# Editing a nanobody against LicR_1

The target was the LicR_1 protein from Enterobacteriaceae, possibly a single domain of it: MISTARIGEKDKPVIMIAPFPTDYQLEQIGKLVLVDRTRPWMLDKYFDASHFRIVEGEIDQQTLFKTLCDQLHEEGFVDAAFLDSVIEREAIVSTLLGDGIALPHALGLLAKKTVVYTVLAPQGIAWGDETAHVIFLLAISKSEYEEAMAIYDIFVTFLRERAMTRLCACQNFTQFKTVAMECVSRF

The starting binder was a 124-residue nanobody: QVQLVESGGGLVQPGGSLRLSCAASGFTFSYYTMGWFRQDPGKEREFVAALLVAEGITAYADSVKGRFTISRDNAKNTLYLQMNNPKPEDTAVYYCARSRGSLFGRSEIFYDYWGQGTQVTVSS

Modelled complex:
Amino acid sequence: MISTARIGEKDKPVIMIAPFPTDYQLEQIGKLVLVDRTRPWMLDKYFDASHFRIVEGEIDQQTLFKTLCDQLHEEGFVDAAFLDSVIEREAIVSTLLGDGIALPHALGLLAKKTVVYTVLAPQGIAWGDETAHVIFLLAISKSEYEEAMAIYDIFVTFLRERAMTRLCACQNFTQFKTVAMECVSRF
Amino acid sequence: QVQLVESGGGLVQPGGSLRLSCAASGFTFSYYTMGWFRQDPGKEREFVAALLVAEGITAYADSVKGRFTISRDNAKNTLYLQMNNPKPEDTAVYYCARSRGSLFGRSEIFYDYWGQGTQVTVSS
């Protein structure tokens, strides 16, 4: 007997039902993939040593914004108008989340390419009536906006882990990324 | 004074539709991201959808994608949530929320003003 289905022969279990995960198994796989990889992967993709600074002297907020935005403009991440938008956005309501962490960004999704520019300021930068020690300048493009929502989850983990002191003690990007990865990987 | 007032909640059958409204006042609507969150009794608040008002750009929780639509009417300073094909697990109190500026995040930590909520009940 010639058959593509070998079912019914007593000598062999002939059809392996392809192992389809149950709904529960699919849910568990999805949870593991999402929890283990989404935040670490976003950290690898959008944070880079070329967009990382440690400020050890006095610098004011507007000078910081100009320095970062001018670099991003030269690199093609943003247009020249991005700086003015960041300044205008900050003036509406401070982007300091508390705990010394600030998230300056533009009005809207104005970047051509998405990047996070990280600044560590151990001595602090005046931020309205408060002080920022860890600053993440967000340049987010419209083409990546759904993925960029997960970038915000990284910042939630820093706040929940009270990571400002550990992050701000870092002396280079490698140390920063090690601390940041530890924070996001715990969850 | 910032005010967010939800309306339009109620009982809906599975597969039906319901539209929630949030009347906003006391701030420049176009400067902000607006969101919808929901909460079951005894659980934490869950992100549903967000809209960056100036650009009309939206994001959704995976559990509601393709079924719910967030939108706004800038002339009325009003945010909407169109709930199509609701399921029993969509039963919750729904909250309108305003972000801390134009932040576009899923966590409630990014939202500084909240409405009183409107109950949505999806019958089984």
């Amino acid at each position: 007997m010639i058959s593509t289905a070998r079912i019914g022969e007593k000598d062999k279990p002939v059809i392996m039902i392809a192992p389809f995960p149950t709904d529960y198994q699919l849910e568990q796989i999805g949870k593991l993939v999402l929890v283990d990889r989404t935040r670490p992967w976003m950290l690898d993709k959008y944070f880079d040593a070329s967009h990382f600074r440690i400020v050890e002297g006095e610098i004011d907020q507007q000078t910081l914004f100009k320095t970062l935005c001018d670099q991003l403009h030269e690199e093609g991440f943003v247009d020249a108008a991005f700086l003015d938008s960041v300044i205008e956005r900050e003036a509406i309501v401070s982007t300091l989340l508390g705990d010394g962490i600030a998230l300056p960004h533009a009005l809207g999704l104005l970047a051509k390419k998405t990047v996070v520019y990280t600044v560590l300021a151990p001595q602090g930068i005046a931020w309205g009536d408060e002080t920022a020690h860890v600053i993440f300048l967000l340049a987010i493009s419209k083409s990546e906006y759904e993925e960029a929502m997960a970038i915000y989850d990284i910042f939630v983990t820093f706040l929940r882990e009270r990571a400002m002191t550990r992050l701000c003690a870092c002396q280079n990007f490698t140390q920063f990324k090690t601390v940041a990865m530890e924070c996001v990987s715990r969850f | 004074q910032v005010q967010l007032v939800e309306s339009g909640g109620g009982l809906v059958q599975p597969g039906g539709s319901l539209r929630l409204s949030c009347a906003a006042s006391g701030f420049t609507f176009s400067y902000y991201t607006m969101g919808w969150f929901r909460q079951d009794p005894g659980k934490e608040r869950e992100f549903v959808a967000a809209l960056l008002v100036a650009e009309g750009i939206t994001a959704y929780a995976d559990s509601v994608k393709g079924r719910f639509t967030i939108s706004r009417d800038n002339a009325k300073n009003t945010l909407y949530l169109q709930m199509n094909n609701p399921k029993p697990e969509d039963t919750a109190v729904y909250y309108c929320a305003r972000s801390r500026g134009s932040l576009f995040g899923r966590s409630e930590i990014f939202y500084d003003y909240w409405g009183q909520g409107t109950q949505v009940t999806v019958s089984s």

The site on the target combined helical stretches, around R89 and from Y145 to L159, with loop residues including L97, H105 to L109 and K142. Residues are numbered sequentially along each chain, not by an antibody scheme, and every edit was made in the binder. All structures and binding outcomes here were computed, and none was measured.

## S to D at position 102

S102, in CDR3, hydrogen-bonded to the target's R89 and H105. With aspartate there, one would expect the binder to hold the target much more tightly, and this design became the running best. D102 formed a salt bridge with R89, kept the bond to H105 and reached the backbone of target G108. A carboxylate probably suited this cluster of positive charge and hydrogen-bond donors better than a hydroxyl did.

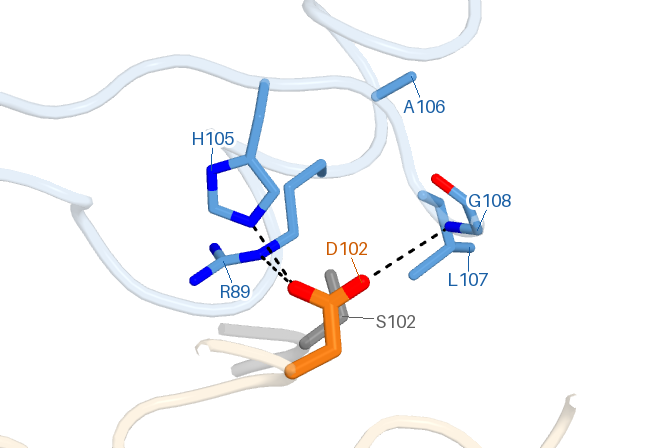
S to D at position 102 beside target R89, H105 and G108, with the old side chain gray, the new one orange and target residues blue. In every panel, a dashed line is a polar contact in that particular model; some don't hold up in repeat predictions, and the text doesn't count them.

## G to A at position 101

G101, in CDR3, only grazed target R89 and V93. With alanine, the interaction was predicted to be strongly disfavoured, and the edit was dropped. The new methyl group rested against R89. The loop may have had little room here, or needed a backbone shape that glycine adopts most easily.

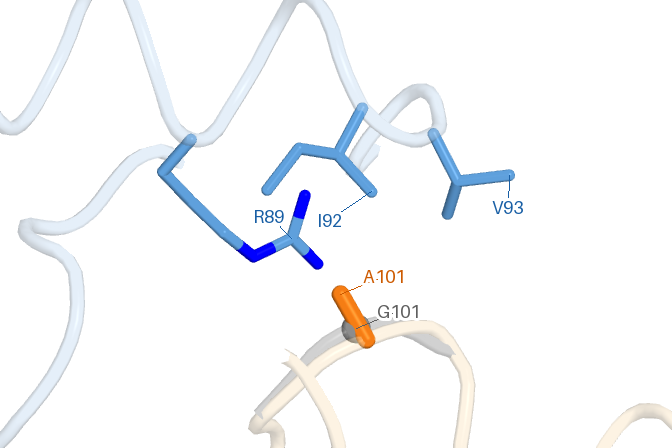
G to A at position 101 near target R89, I92 and V93, with the old binder overlaid on the new pose.

## R to W at position 100

R100, in CDR3, bonded through its backbone to target R89 and also hydrogen-bonded to the backbone of target L96. Tryptophan was expected to compromise binding, so arginine stayed. W100 kept the R89 bond and lay against target V93 and L97, but the L96 bond disappeared, as did the salt bridge from binder R106 to target D153. The added hydrophobic contact apparently did not repay these losses.

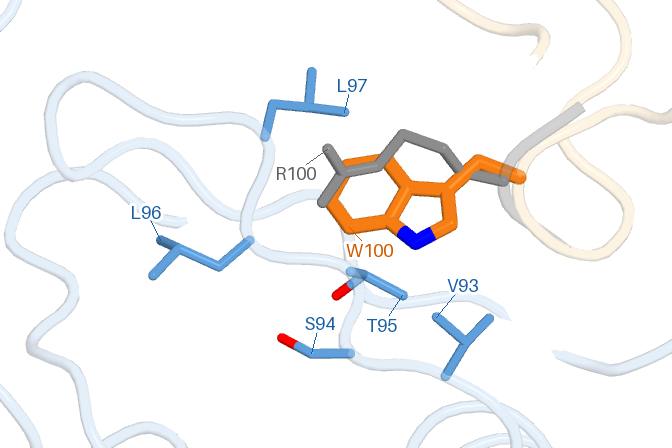
R to W at position 100 beside target V93, L96 and L97.

## S to K at position 107

S107, in CDR3, sat against target V156. After the edit to lysine, the binder was predicted to bind far more loosely, and serine was retained. K107 still touched V156, but binder E55 lost its salt bridge to target K142, and binder D102 its bond to target G108. A long, charged side chain may have fitted poorly beside valine and disturbed distant contacts.

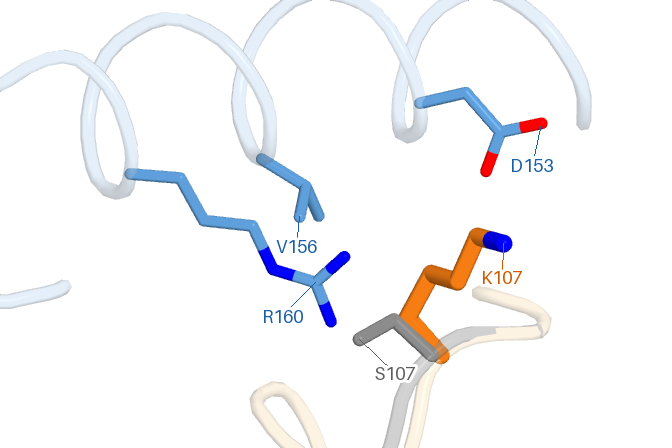
S to K at position 107 near target D153, V156 and R160.

## F to I at position 104

F104, in CDR3, lay against target M149. Isoleucine seemed, in the model, to hurt binding badly and was not kept. I104 touched target Y145 and Y152 as well as M149, so its contacts alone did not explain the decline. A flat aromatic ring may have matched this methionine and tyrosine surface better.

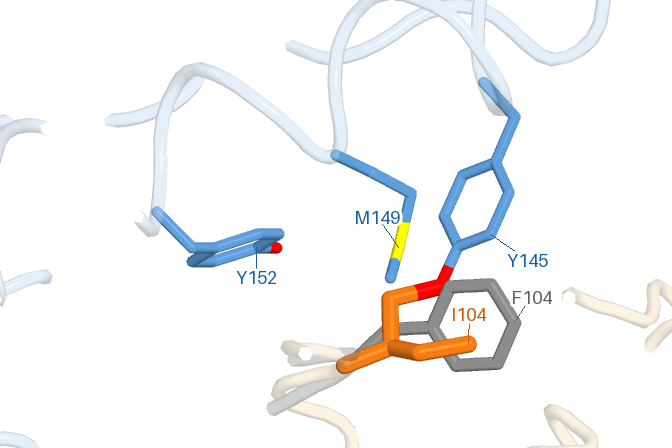
F to I at position 104 among target Y145, M149 and Y152.

## A to I at position 59

A59, in CDR2, also touched target M149. Against the running best, isoleucine was predicted to make a poorer binder, and alanine remained. I59 additionally reached target Y145, while the binder's D102 lost its bond to target G108 and its R106 lost the salt bridge to target D153. The extra bulk may have nudged the binder out of position.

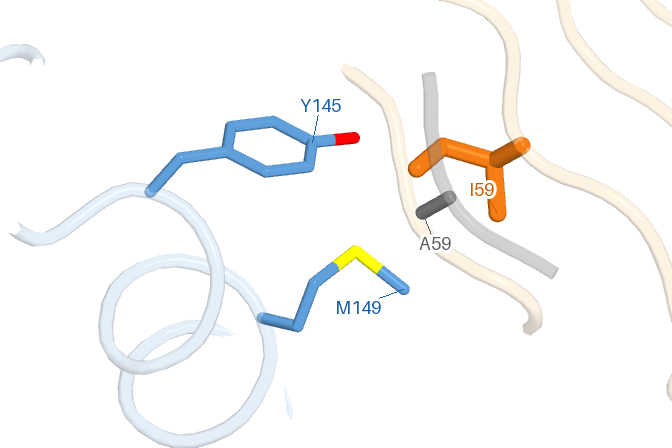
A to I at position 59 beside target Y145 and M149.

## L to N at position 103

The binder's L103, in CDR3, rested on target H105 and Y152. One would expect the asparagine variant to bind more tightly, and it became the running best, carrying D102 with it. N103 kept the Y152 contact and hydrogen-bonded to target R89 and H105, although binder I109 let go of target L159. The amide probably satisfied polar groups that leucine could only cover.

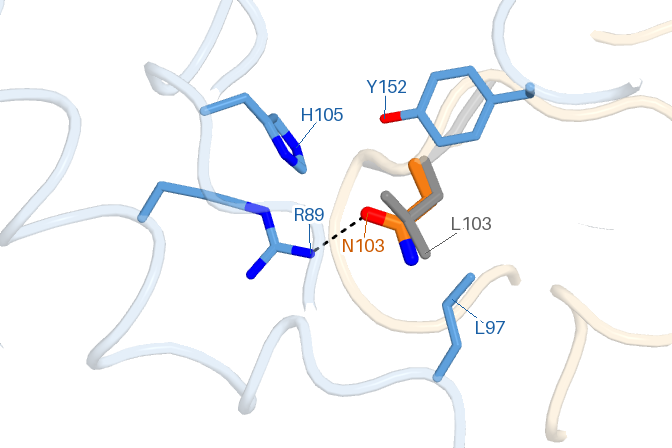
L to N at position 103 among target R89, H105 and Y152.

## Y to K at position 31

Y31, in CDR1, leaned on target I92. With lysine, the modelled interaction was disfavoured, so tyrosine was kept. K31 found no lasting partner, and binder D102 lost its links to target R89 and H105. The ring's hydrophobic contact may have helped to steady the neighbouring polar network.

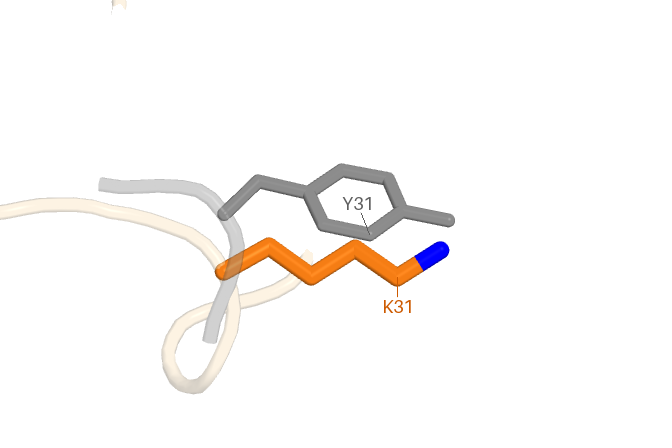
Y to K at position 31, with the old binder overlaid on the new pose and no target residue near enough to draw.

## F to V at position 104

The binder's F104 still lay against target M149. Valine was expected to compromise binding severely, and the edit was discarded. V104 touched M149 and target Y152, but binder N103 lost its bond to target R89. Like isoleucine, valine branches close to the backbone and may have been a poor match for the space the ring had filled.

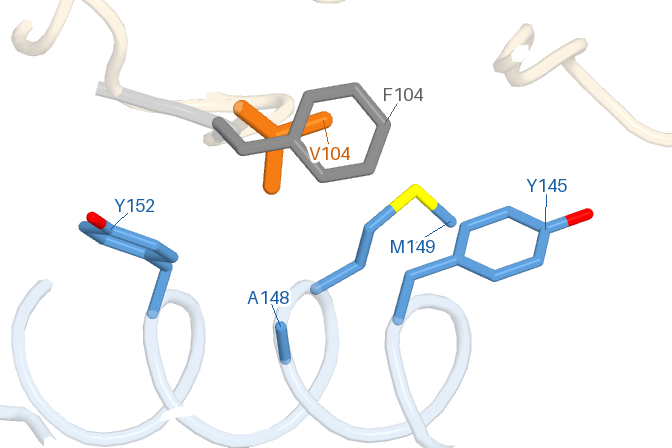
F to V at position 104 near target Y145, M149 and Y152.

## S to G at position 99

S99, at the base of CDR3, made no persistent contact with the target. After the edit to glycine, the binder was predicted to bind more tightly, and G99 joined D102 and N103 in the running best. Glycine made no steady contact either, so the contacts offered no explanation. A freer backbone may have let the loop settle more comfortably.

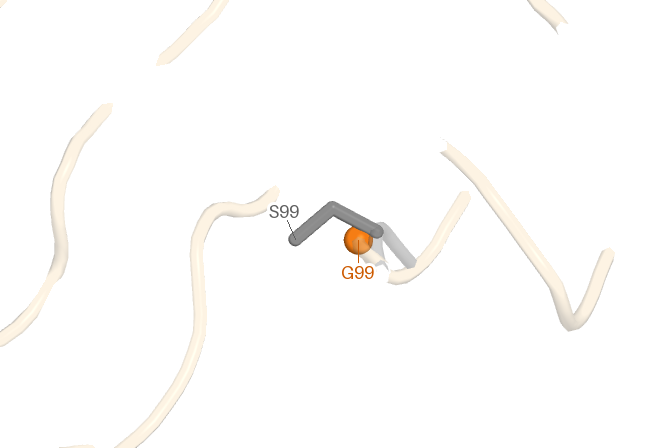
S to G at position 99, with no target residue near enough to draw.

## F to P at position 104

In the new running best, F104 again rested on target M149. Proline appeared to hurt predicted binding and was set aside. P104 touched target Y145, M149 and Y152, but binder D102 lost its links to target R89 and H105, and binder N103 its bond to R89. Removing the aromatic ring and constraining the backbone probably displaced these neighbours.

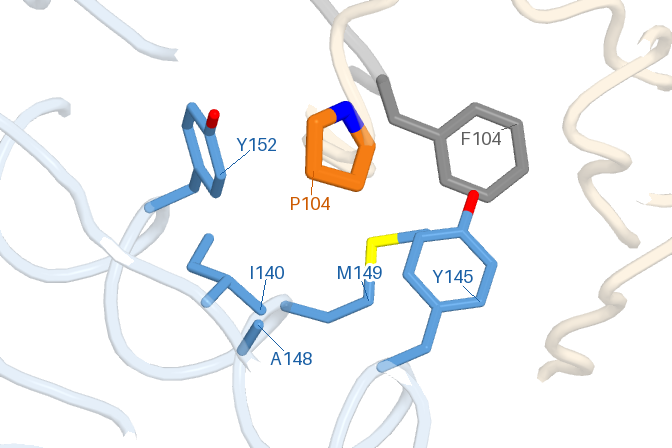
F to P at position 104 near target Y145, M149 and Y152.

## A to P at position 59

The binder's A59 made a small contact with target M149. Proline was predicted to leave a much poorer binder and was not adopted. P59 touched target Y145 and M149, but the pose shifted, and binder Y31, L52 and E55 lost contacts along the target's L107 to L109. As with isoleucine, a larger residue seemed hard to accommodate, and proline may also have distorted the backbone.

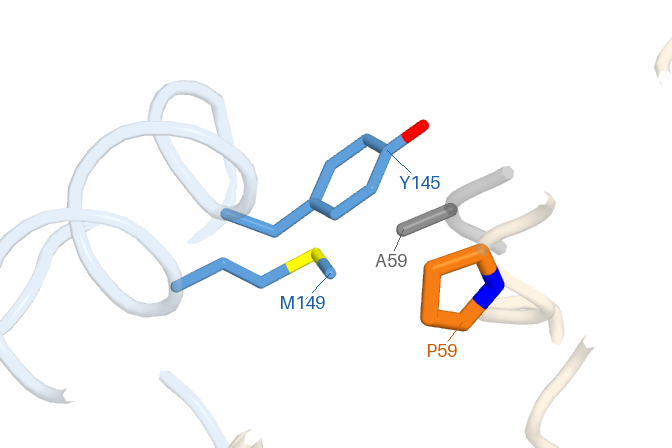
A to P at position 59 beside target Y145 and M149.

## F to L at position 104

The ring of binder F104 met target M149. One would expect the leucine variant to bind more weakly, and phenylalanine stayed. L104 touched target I140, Y145 and Y152 in place of M149. Every replacement tried here was smaller and non-aromatic, which suggested that hydrophobicity alone could not stand in for the ring.

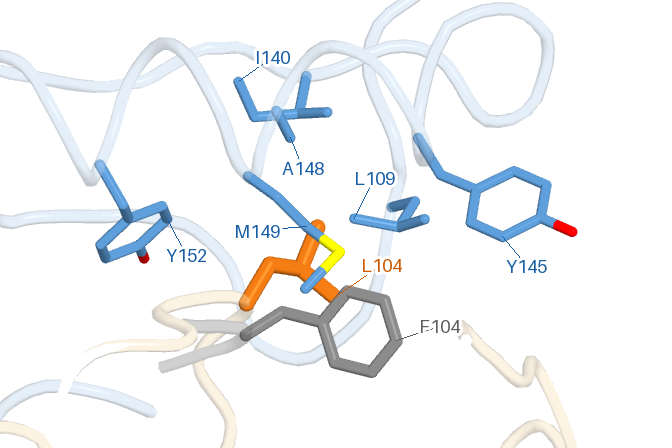
F to L at position 104 among target I140, Y145, M149 and Y152.

## G to Y at position 101

The binder's G101 lay just within reach of target R89 and V93. With tyrosine, the computed interaction was heavily disfavoured, and glycine remained. Y101 pressed against target R89, I92 and V93, but the pose moved and binder Y31 lost target I92 and L107. Since alanine had also fared badly, this position probably had little tolerance for a side chain.

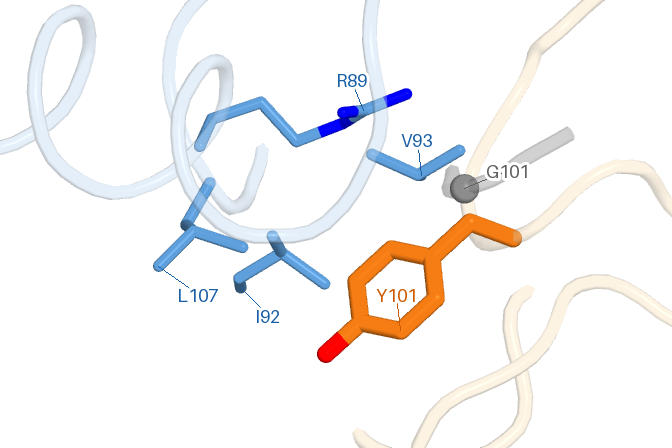
G to Y at position 101 beside target R89, I92 and V93.

## L to G at position 52

L52, in CDR2, nestled against target L109. Glycine was expected to impair binding greatly, so leucine was retained. G52 had no stable contact, and binder E55 lost its hold on target G108 and the L109 backbone. The leucine pair likely anchored CDR2 to this target loop.

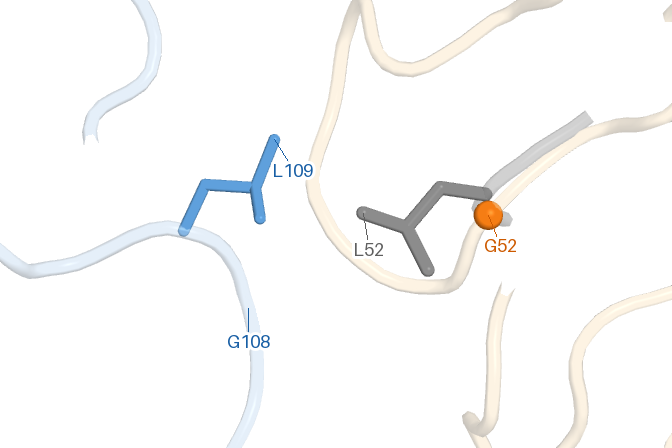
L to G at position 52 near target G108 and L109.

## N to L at position 103

The binder's N103 hydrogen-bonded to target R89 and H105 and touched target Y152. After the return to leucine, the binder was predicted to bind more loosely, and asparagine was kept. Leucine contacted H105, Y152 and the target's own L103 but could not make the hydrogen bonds. This supported the earlier inference that the spot preferred a polar group, now with G99 present.

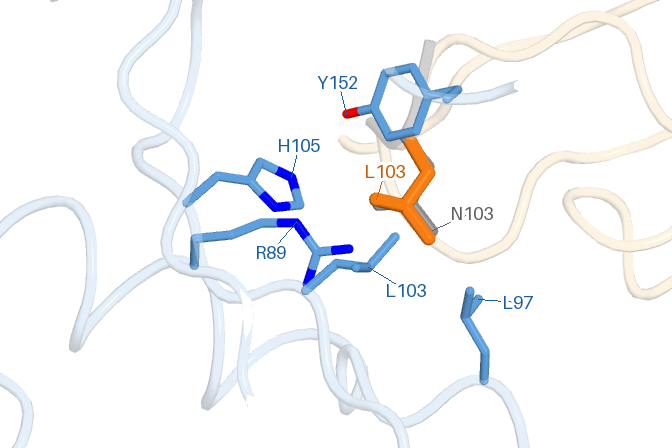
N to L at position 103 among target R89, L103, H105 and Y152.

## D to G at position 102

The binder's D102 paired with target R89, hydrogen-bonded to H105 and the G108 backbone, and touched L107. Glycine seemed to hurt modelled binding severely and was rejected. G102 merely brushed R89 and H105, and the pose shifted. Together with the serine comparison, this pointed to the carboxylate as an anchor for the interface.

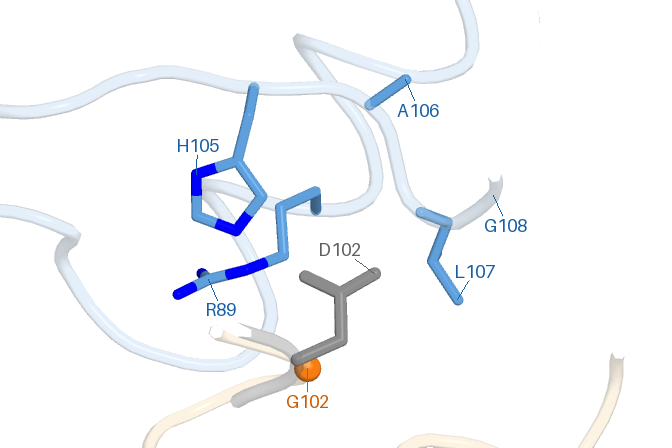
D to G at position 102 beside target R89, H105, L107 and G108.

## The overall best design

The best design combined S to G at position 99, S to D at position 102 and L to N at position 103. Its interface was modelled with confidence, and it was predicted to bind far better than the start.

Its sequence was: QVQLVESGGGLVQPGGSLRLSCAASGFTFSYYTMGWFRQDPGKEREFVAALLVAEGITAYADSVKGRFTISRDNAKNTLYLQMNNPKPEDTAVYYCARGRGDNFGRSEIFYDYWGQGTQVTVSS

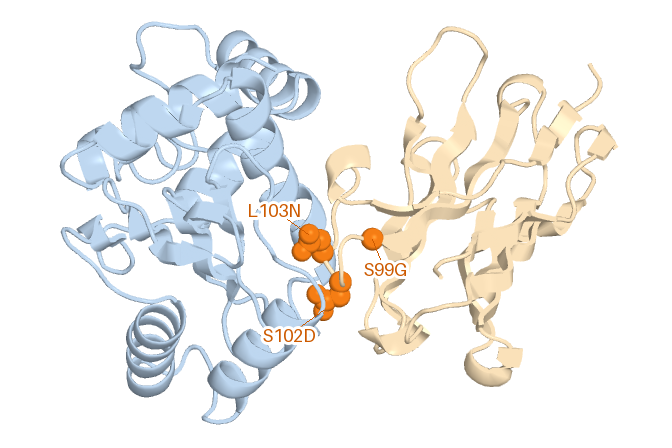
The whole final complex, with the target pale blue, the binder pale orange and side chains that differ from the start as orange spheres.

## What the target wanted from a binder

The predictions favoured a polar centre facing target R89, H105 and G108, with aspartate at binder position 102 and asparagine at 103. Around it they favoured hydrophobic contacts from the binder: phenylalanine at 104 on target M149, leucine at 52 on target L109, and tyrosine at 31 on target I92. Arginine was preferred to tryptophan at binder position 100. The final model also placed binder F110 against target L97, Y152 and V156, and binder R106 against target D153, though neither binder residue was varied.

Elsewhere in the binder, the predictions favoured small residues: glycine at 99 and 101, alanine at 59 and serine at 107. They argued against adding bulk at 59, 101 or 107, giving up the ring at 104, and removing the side chain at 52 or 102. Touching more target residues was no guarantee of better predicted binding, especially when it loosened the polar centre or moved the pose.